# Shaping a minibinder against gluconokinase

Our target is gluconokinase from Hyphomicrobiales.

Target sequence: MAARNETIHDGFLVVMGTAGTGKSEIGRRLAASLRCDFVEADEFHTAESVEQMRRGISLTDAQRQPWLQAVCDRALSLPTRPAVIACSALKRSYRDLMRARLGAVRFLFLDGPTELIAARLQARRGHFASVALLESQLHTLERPASEEDAIVLDIAHSPEDVVTAALAAICAPKAPS

Starting binder: MSFLEKYDDLSDEEFMEKGLKFLDEQIEEELSEEMKEAAKLMSPKMFRITFKNFMKILIEEEGFKPQ

In silico complex, binder last:
């Protein structure tokens, strides 16, 4: 790992965004580059929640709260720091819950035009349900506020370029609040 | 020429109406019903984006000739 002082290297990195932005791919690549543990939040959904989302219906706050707690508990159980978590984390209250549970955490927001995201979702013999879920998630999304100090990454770039930008931003000094 | 070229000047609402009719008439019933249920969750604008992508995939993969 790189420098430990005044950095996020003792904490967690959350790759966030809607379905179709590439959270898992970017998260796995980032964890590989940092030689650290990786948590896939989607593995912690109940079977009922998975079926609901397959039908295009986004989860409620009540459904997400225990899911987010399970994701954070898993990440805390892992030995390496940093640890990378791929998690939609769409609302500020979800991000605040993760901050309270995890401590030192930085969010990396995968951002891009809706049409690009929809096309990527549909490229795998896309179902209308996957884009219906996307639209619901876009309505839920509260983009990180400036005081959250999130790293914003443009998904129009290649995965390699997105990961390169993420690594550079993680090593940069934090902006004053 | 294509569905998209025939109807791309319609309002989003009118486009959606044409698209839903196409699904009902031209697509396998089980798939069509699933797609129509998901469409109920979409704005007309999002439906338009989705349907355009679906039609492009359908034409490229199946050689489908839209009416």

Every structure here, and every verdict on whether a change strengthens, weakens or preserves binding, is computed rather than measured.

## The binder's helices 3 and 4

We begin with I49Y in binder helix 4, where isoleucine rests against the target's E115. The change is predicted to be harmful. The binder can no longer be placed reliably, so we can only suspect that the ring is too bulky.

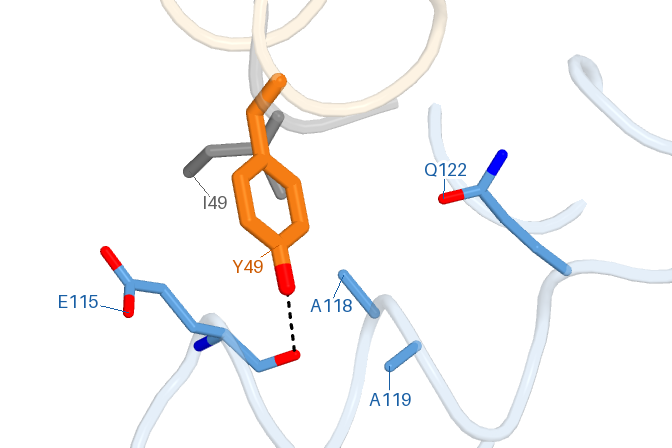
I49Y near target E115, A118, A119 and Q122, with the old side chain gray, the new one orange and target residues blue. In every panel, a dashed line is a polar contact in that particular model; only those that persist from model to model count as bonds in the text.

Next door we try T50I. This threonine touches target Q122, F128 and V131, and makes a backbone hydrogen bond with Q122. Predicted affinity decreases. No dependable pose emerges; perhaps the site needs something small and polar.

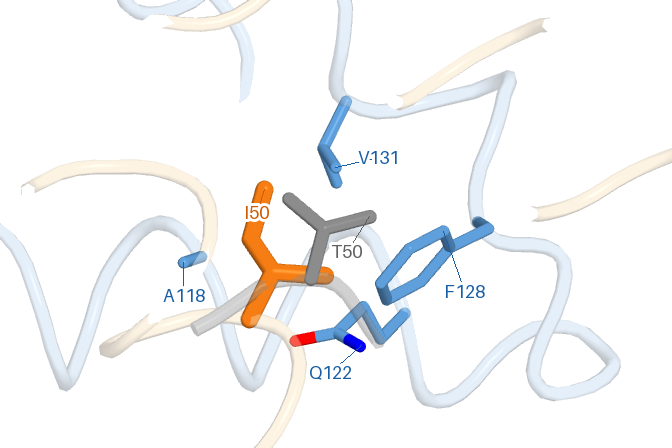
T50I among target A118, Q122, F128 and V131.

Over in helix 3, M35F replaces a methionine lying against the target's F128. This is a predicted gain, and it becomes our working design. The new ring also meets F128, plausibly through favorable aromatic packing. Its neighbors adjust: binder L31 and E34 reach F128, while M42 and F47 leave it and A38 leaves target A129.

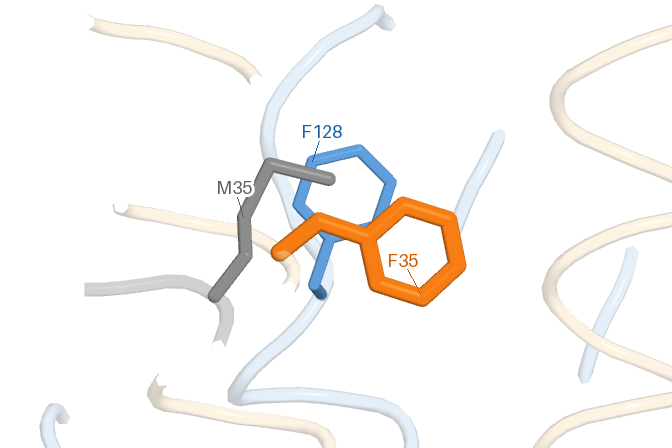
M35F beside target F128.

Further along that helix, L41T changes a leucine touching target G56 and A132. The design is inferior by the score. Threonine only grazes target A132 and E135, and binder L31 loses F128. The shorter side chain probably cannot cover this patch.

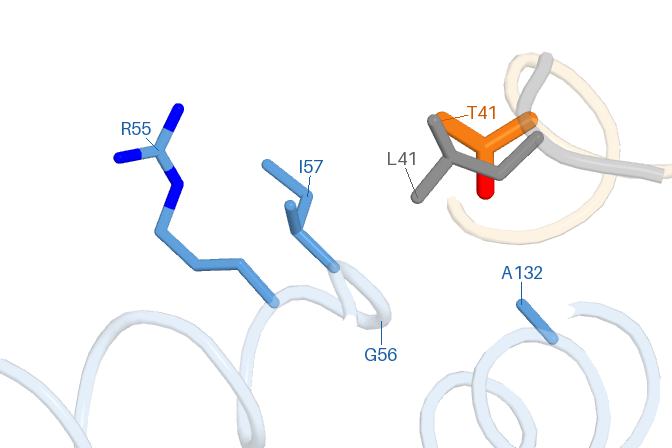
L41T near target R55, G56, I57 and A132.

Back in helix 4, F54V replaces a ring that leans on target F128. It is predicted to destabilize the complex. Valine still reaches F128, and binder I57 gains target R124, but T50 loses its packing and backbone hydrogen bond with target Q122. Valine branches right beside the backbone, which may sit poorly in this helix.

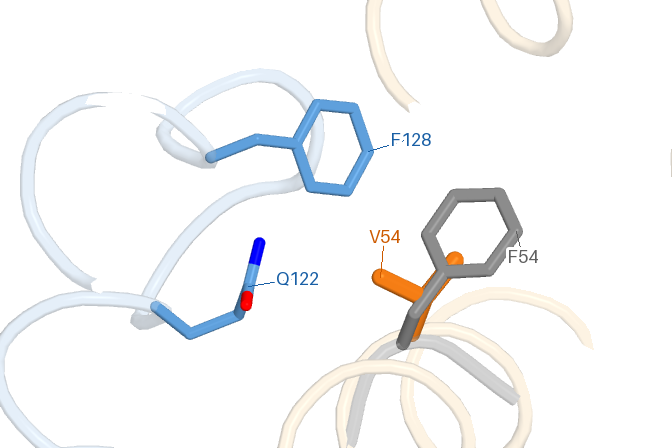
F54V with target Q122 and F128.

## Along the binder's helix 4

Now consider M46F, where methionine contacts target T114, V131 and E135. Predicted affinity increases, and we carry the change forward. Phenylalanine keeps those partners and adds target L134 and L138, while binder I57 picks up target R124 and R125. The broad ring seems to fill a largely hydrophobic patch more completely.

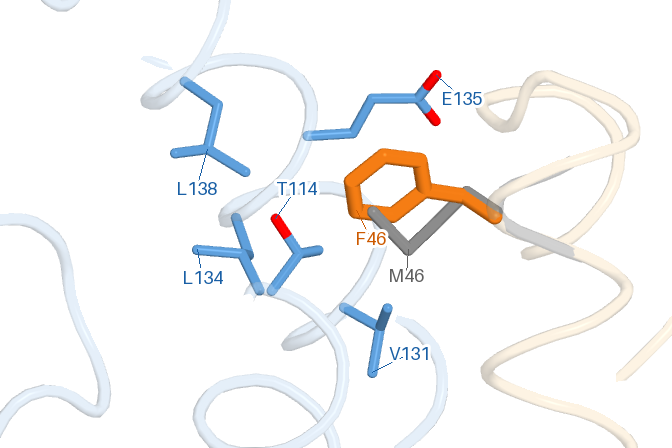
M46F among target T114, V131, L134, E135 and L138.

Toward the helix's far end, E62V replaces a glutamate that forms a salt bridge with target R125. The result is a large predicted loss. Valine finds no lasting partner, binder L31 comes away from target R125 and F128, and binder F46 from L138. The charge pair may therefore steady much more than its own corner.

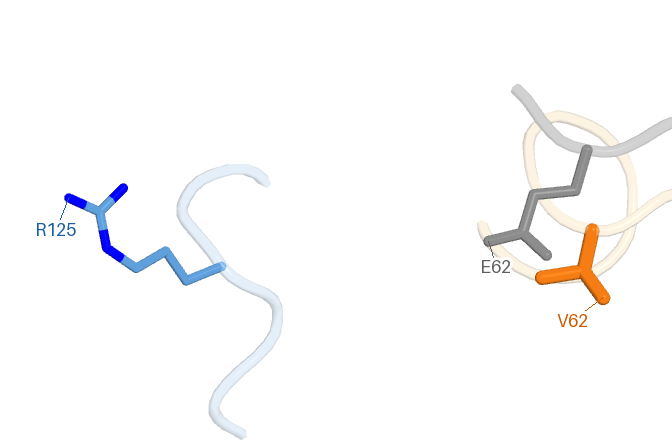
E62V beside target R125.

With I49K we return to the isoleucine on target E115. The design is far inferior by the score, and its placement is uncertain. You might expect lysine to pair with glutamate, but nonpolar packing on the glutamate's carbon stem may be what matters here.

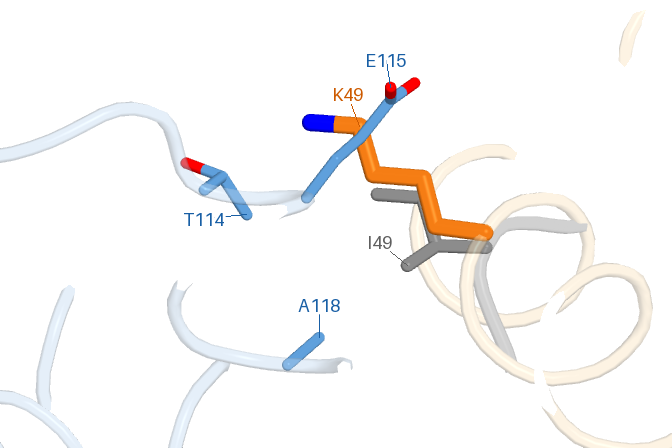
I49K laid onto the earlier design's pose, near target T114, E115 and A118.

Next is F54L, at a ring that now touches target R125 and F128. It is predicted to be helpful and joins the working design. Leucine holds both contacts, and binder E28 gains a salt bridge to R125, although I57 leaves that arginine. Leucine is longer than valine and branches farther out, so it likely fits this helical site better.

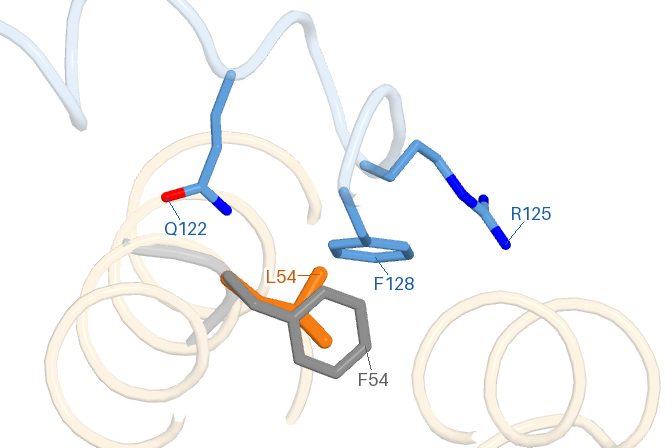
F54L with target Q122, R125 and F128.

## Around the target's A132 and F128

L41I swaps the leucine on target G56 and A132 for its isomer. This is predicted to be harmless, with no clear advantage, so we keep leucine. Isoleucine makes the same contacts, suggesting that it supplies the hydrophobic bulk threonine lacks.

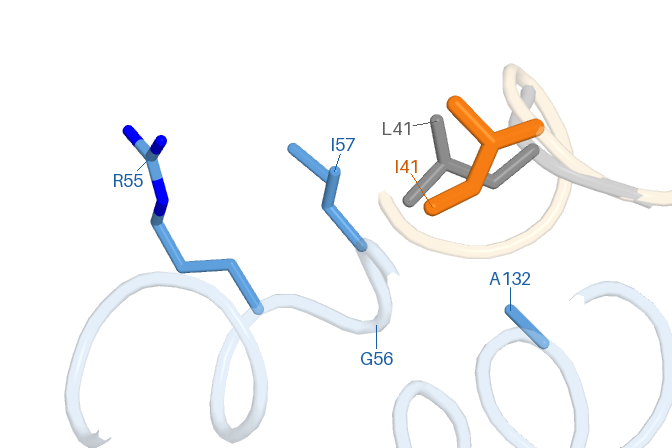
L41I near target R55, G56, I57 and A132.

In T50H, we revisit the threonine that touches target F128 and shares a backbone hydrogen bond with Q122. Predicted affinity decreases sharply. Histidine keeps that bond, adds another to Q122, and trades F128 for target A118 and V131. Binder I57 gains Q122, while M42 loses F128. As with isoleucine, a larger residue may disturb the fit, whatever new contacts it brings.

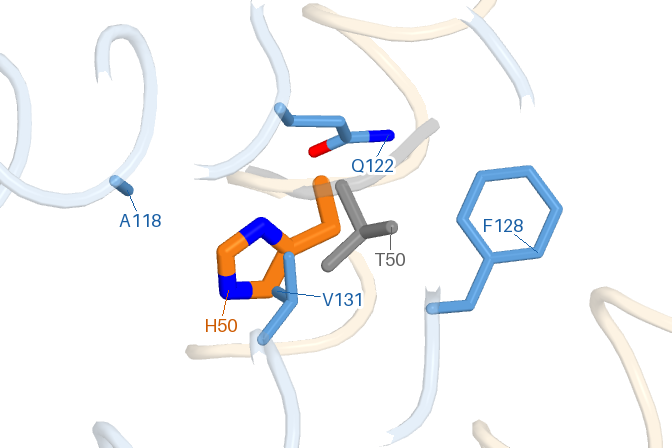
T50H among target A118, Q122, F128 and V131.

E34V changes a helix 3 glutamate that lies against target F128. We get a predicted loss. Valine still touches F128, and binder E62 adds packing against target R125, so the contacts offer no explanation. Valine's weaker preference for helices is one possibility.

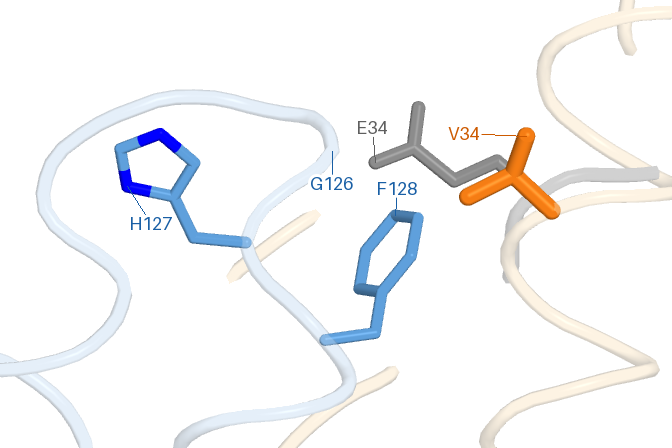
E34V near target G126, H127 and F128.

F35Y adds a hydroxyl to the binder ring facing target F128. It is predicted to be very harmful. Tyrosine stays on F128, binder F46 and T50 gain target V131, and I57 gains target Q122. However, the salt bridge from binder E28 to R125 disappears, M42 leaves target F128, and F46 leaves target L138. Making room for the hydroxyl apparently shifts the interface.

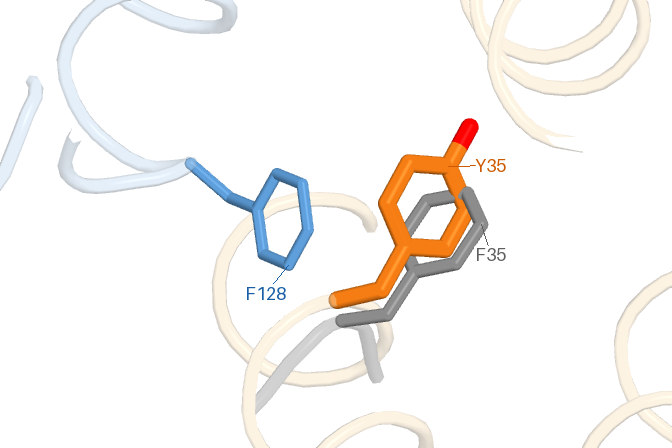
F35Y beside target F128.

## The binder's N-terminus and helical face

M1S changes the binder's opening residue, which sits in a loop without persistent target contact. The design is superior by the score, so serine enters the working design. It has no regular partner either, though binder F46 gains target V131 and I57 regains target R125. Any effect is presumably indirect, and the contacts do not show how it arises.

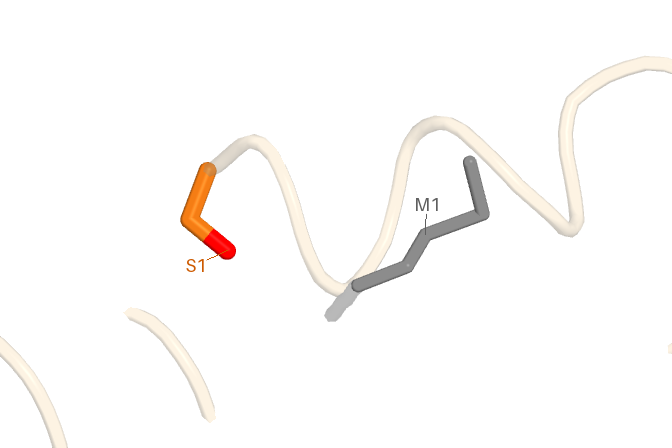
M1S, with the old binder laid onto the new pose and no target residue near enough to draw.

F35W puts a larger ring system in place of the phenylalanine on target F128. It is predicted to destabilize the complex greatly. Tryptophan retains F128, and the binder gains contacts with target V131 and Q122. But binder L31, M42 and F46 lose target R125, F128 and L138, respectively. The resemblance to tyrosine suggests room for a phenyl ring and little more.

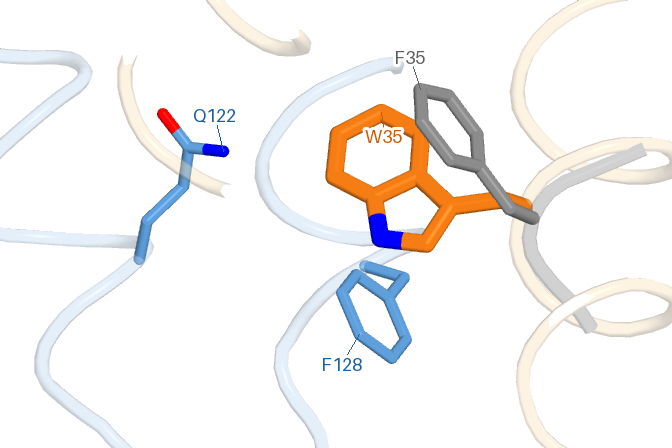
F35W with target Q122 and F128.

L54I moves the branch point of the leucine touching target R125 and F128. Predicted affinity decreases. Both contacts survive and binder E62 adds packing on R125, but L31 and I57 leave that arginine. Binder T50 also loses its backbone hydrogen bond to Q122, just as with valine, pointing to branching near the backbone as the likely problem.

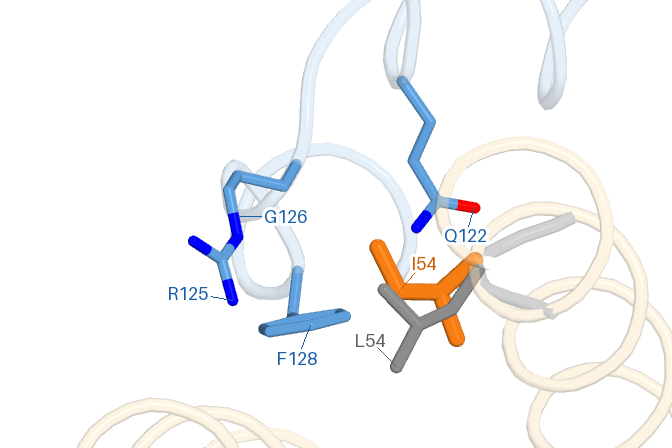
L54I near target Q122, R125, G126 and F128.

I49L makes the opposite swap at the isoleucine on target E115. Predicted affinity is essentially unchanged, and isoleucine stays. Leucine touches target E115 and A118, while binder N53 loses target A119. Given the results for tyrosine and lysine, this site seems to prefer a medium aliphatic side chain.

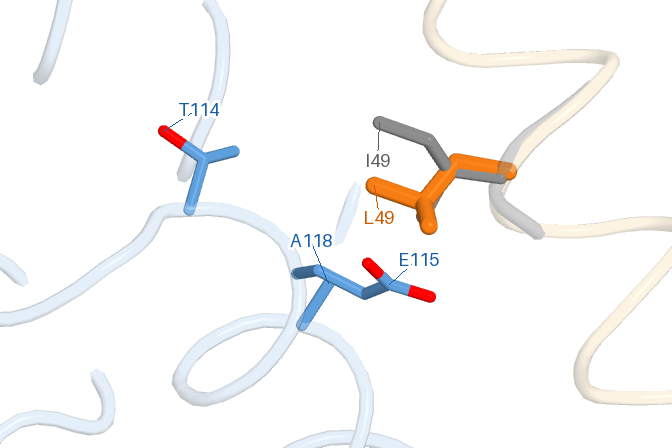
I49L near target T114, E115 and A118.

F46R replaces the ring covering target T114, V131, L134, E135 and L138. The predicted loss is large. We have no trustworthy pose to inspect, but a charged group probably suits this mostly nonpolar patch badly, even with E135 nearby.

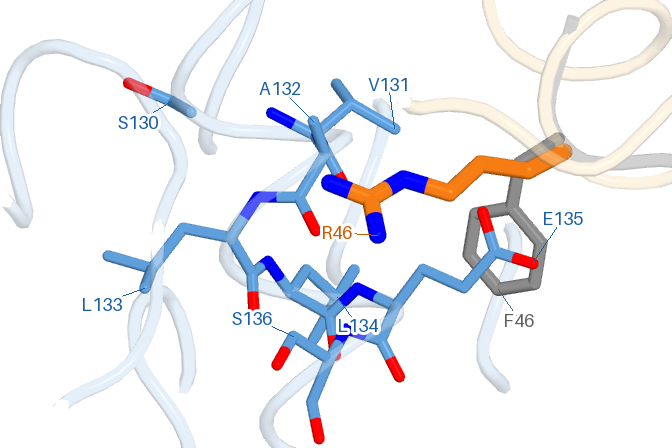
F46R laid onto the earlier design's pose, near target V131, A132, L134 and E135.

## The whole interface

Our best design combines M1S, M35F, M46F and F54L. It is far superior to the start by the score, and its interface is predicted with confidence.

Final binder: SSFLEKYDDLSDEEFMEKGLKFLDEQIEEELSEEFKEAAKLMSPKFFRITFKNLMKILIEEEGFKPQ

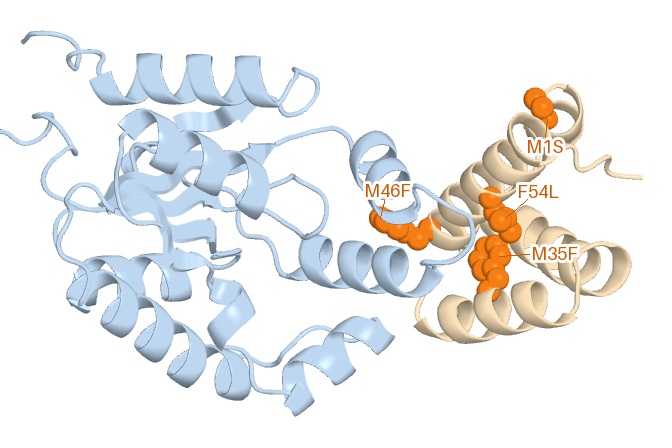
The final complex, with the target pale blue, the binder pale orange and the side chains that differ from the start as orange spheres.

So what does this target want? The predictions favor a close fit around its F128, built from binder L31, E34, F35, A38, M42, T50 and L54. They prefer phenylalanine at binder position 35, the small threonine at 50 and leucine at 54. Another phenylalanine, at 46, covers the patch around target L134 and L138, while leucine or isoleucine serves at binder positions 41 and 49.

Polar contacts frame that packing in the model. Binder S43 hydrogen bonds to target E135, and binder T50 and N53 to target Q122, although S43 and N53 remain untested. At binder position 62, the predictions favor keeping the glutamate that pairs with target R125.

On the binder, they argue against rings larger than phenylalanine at 35, bulkier residues at 50, valine or isoleucine at 54, valine at 34, threonine at 41 and tyrosine at 49. They also disfavor trading the nonpolar packing at 46 or 49 for a positive charge, however inviting a nearby target glutamate looks.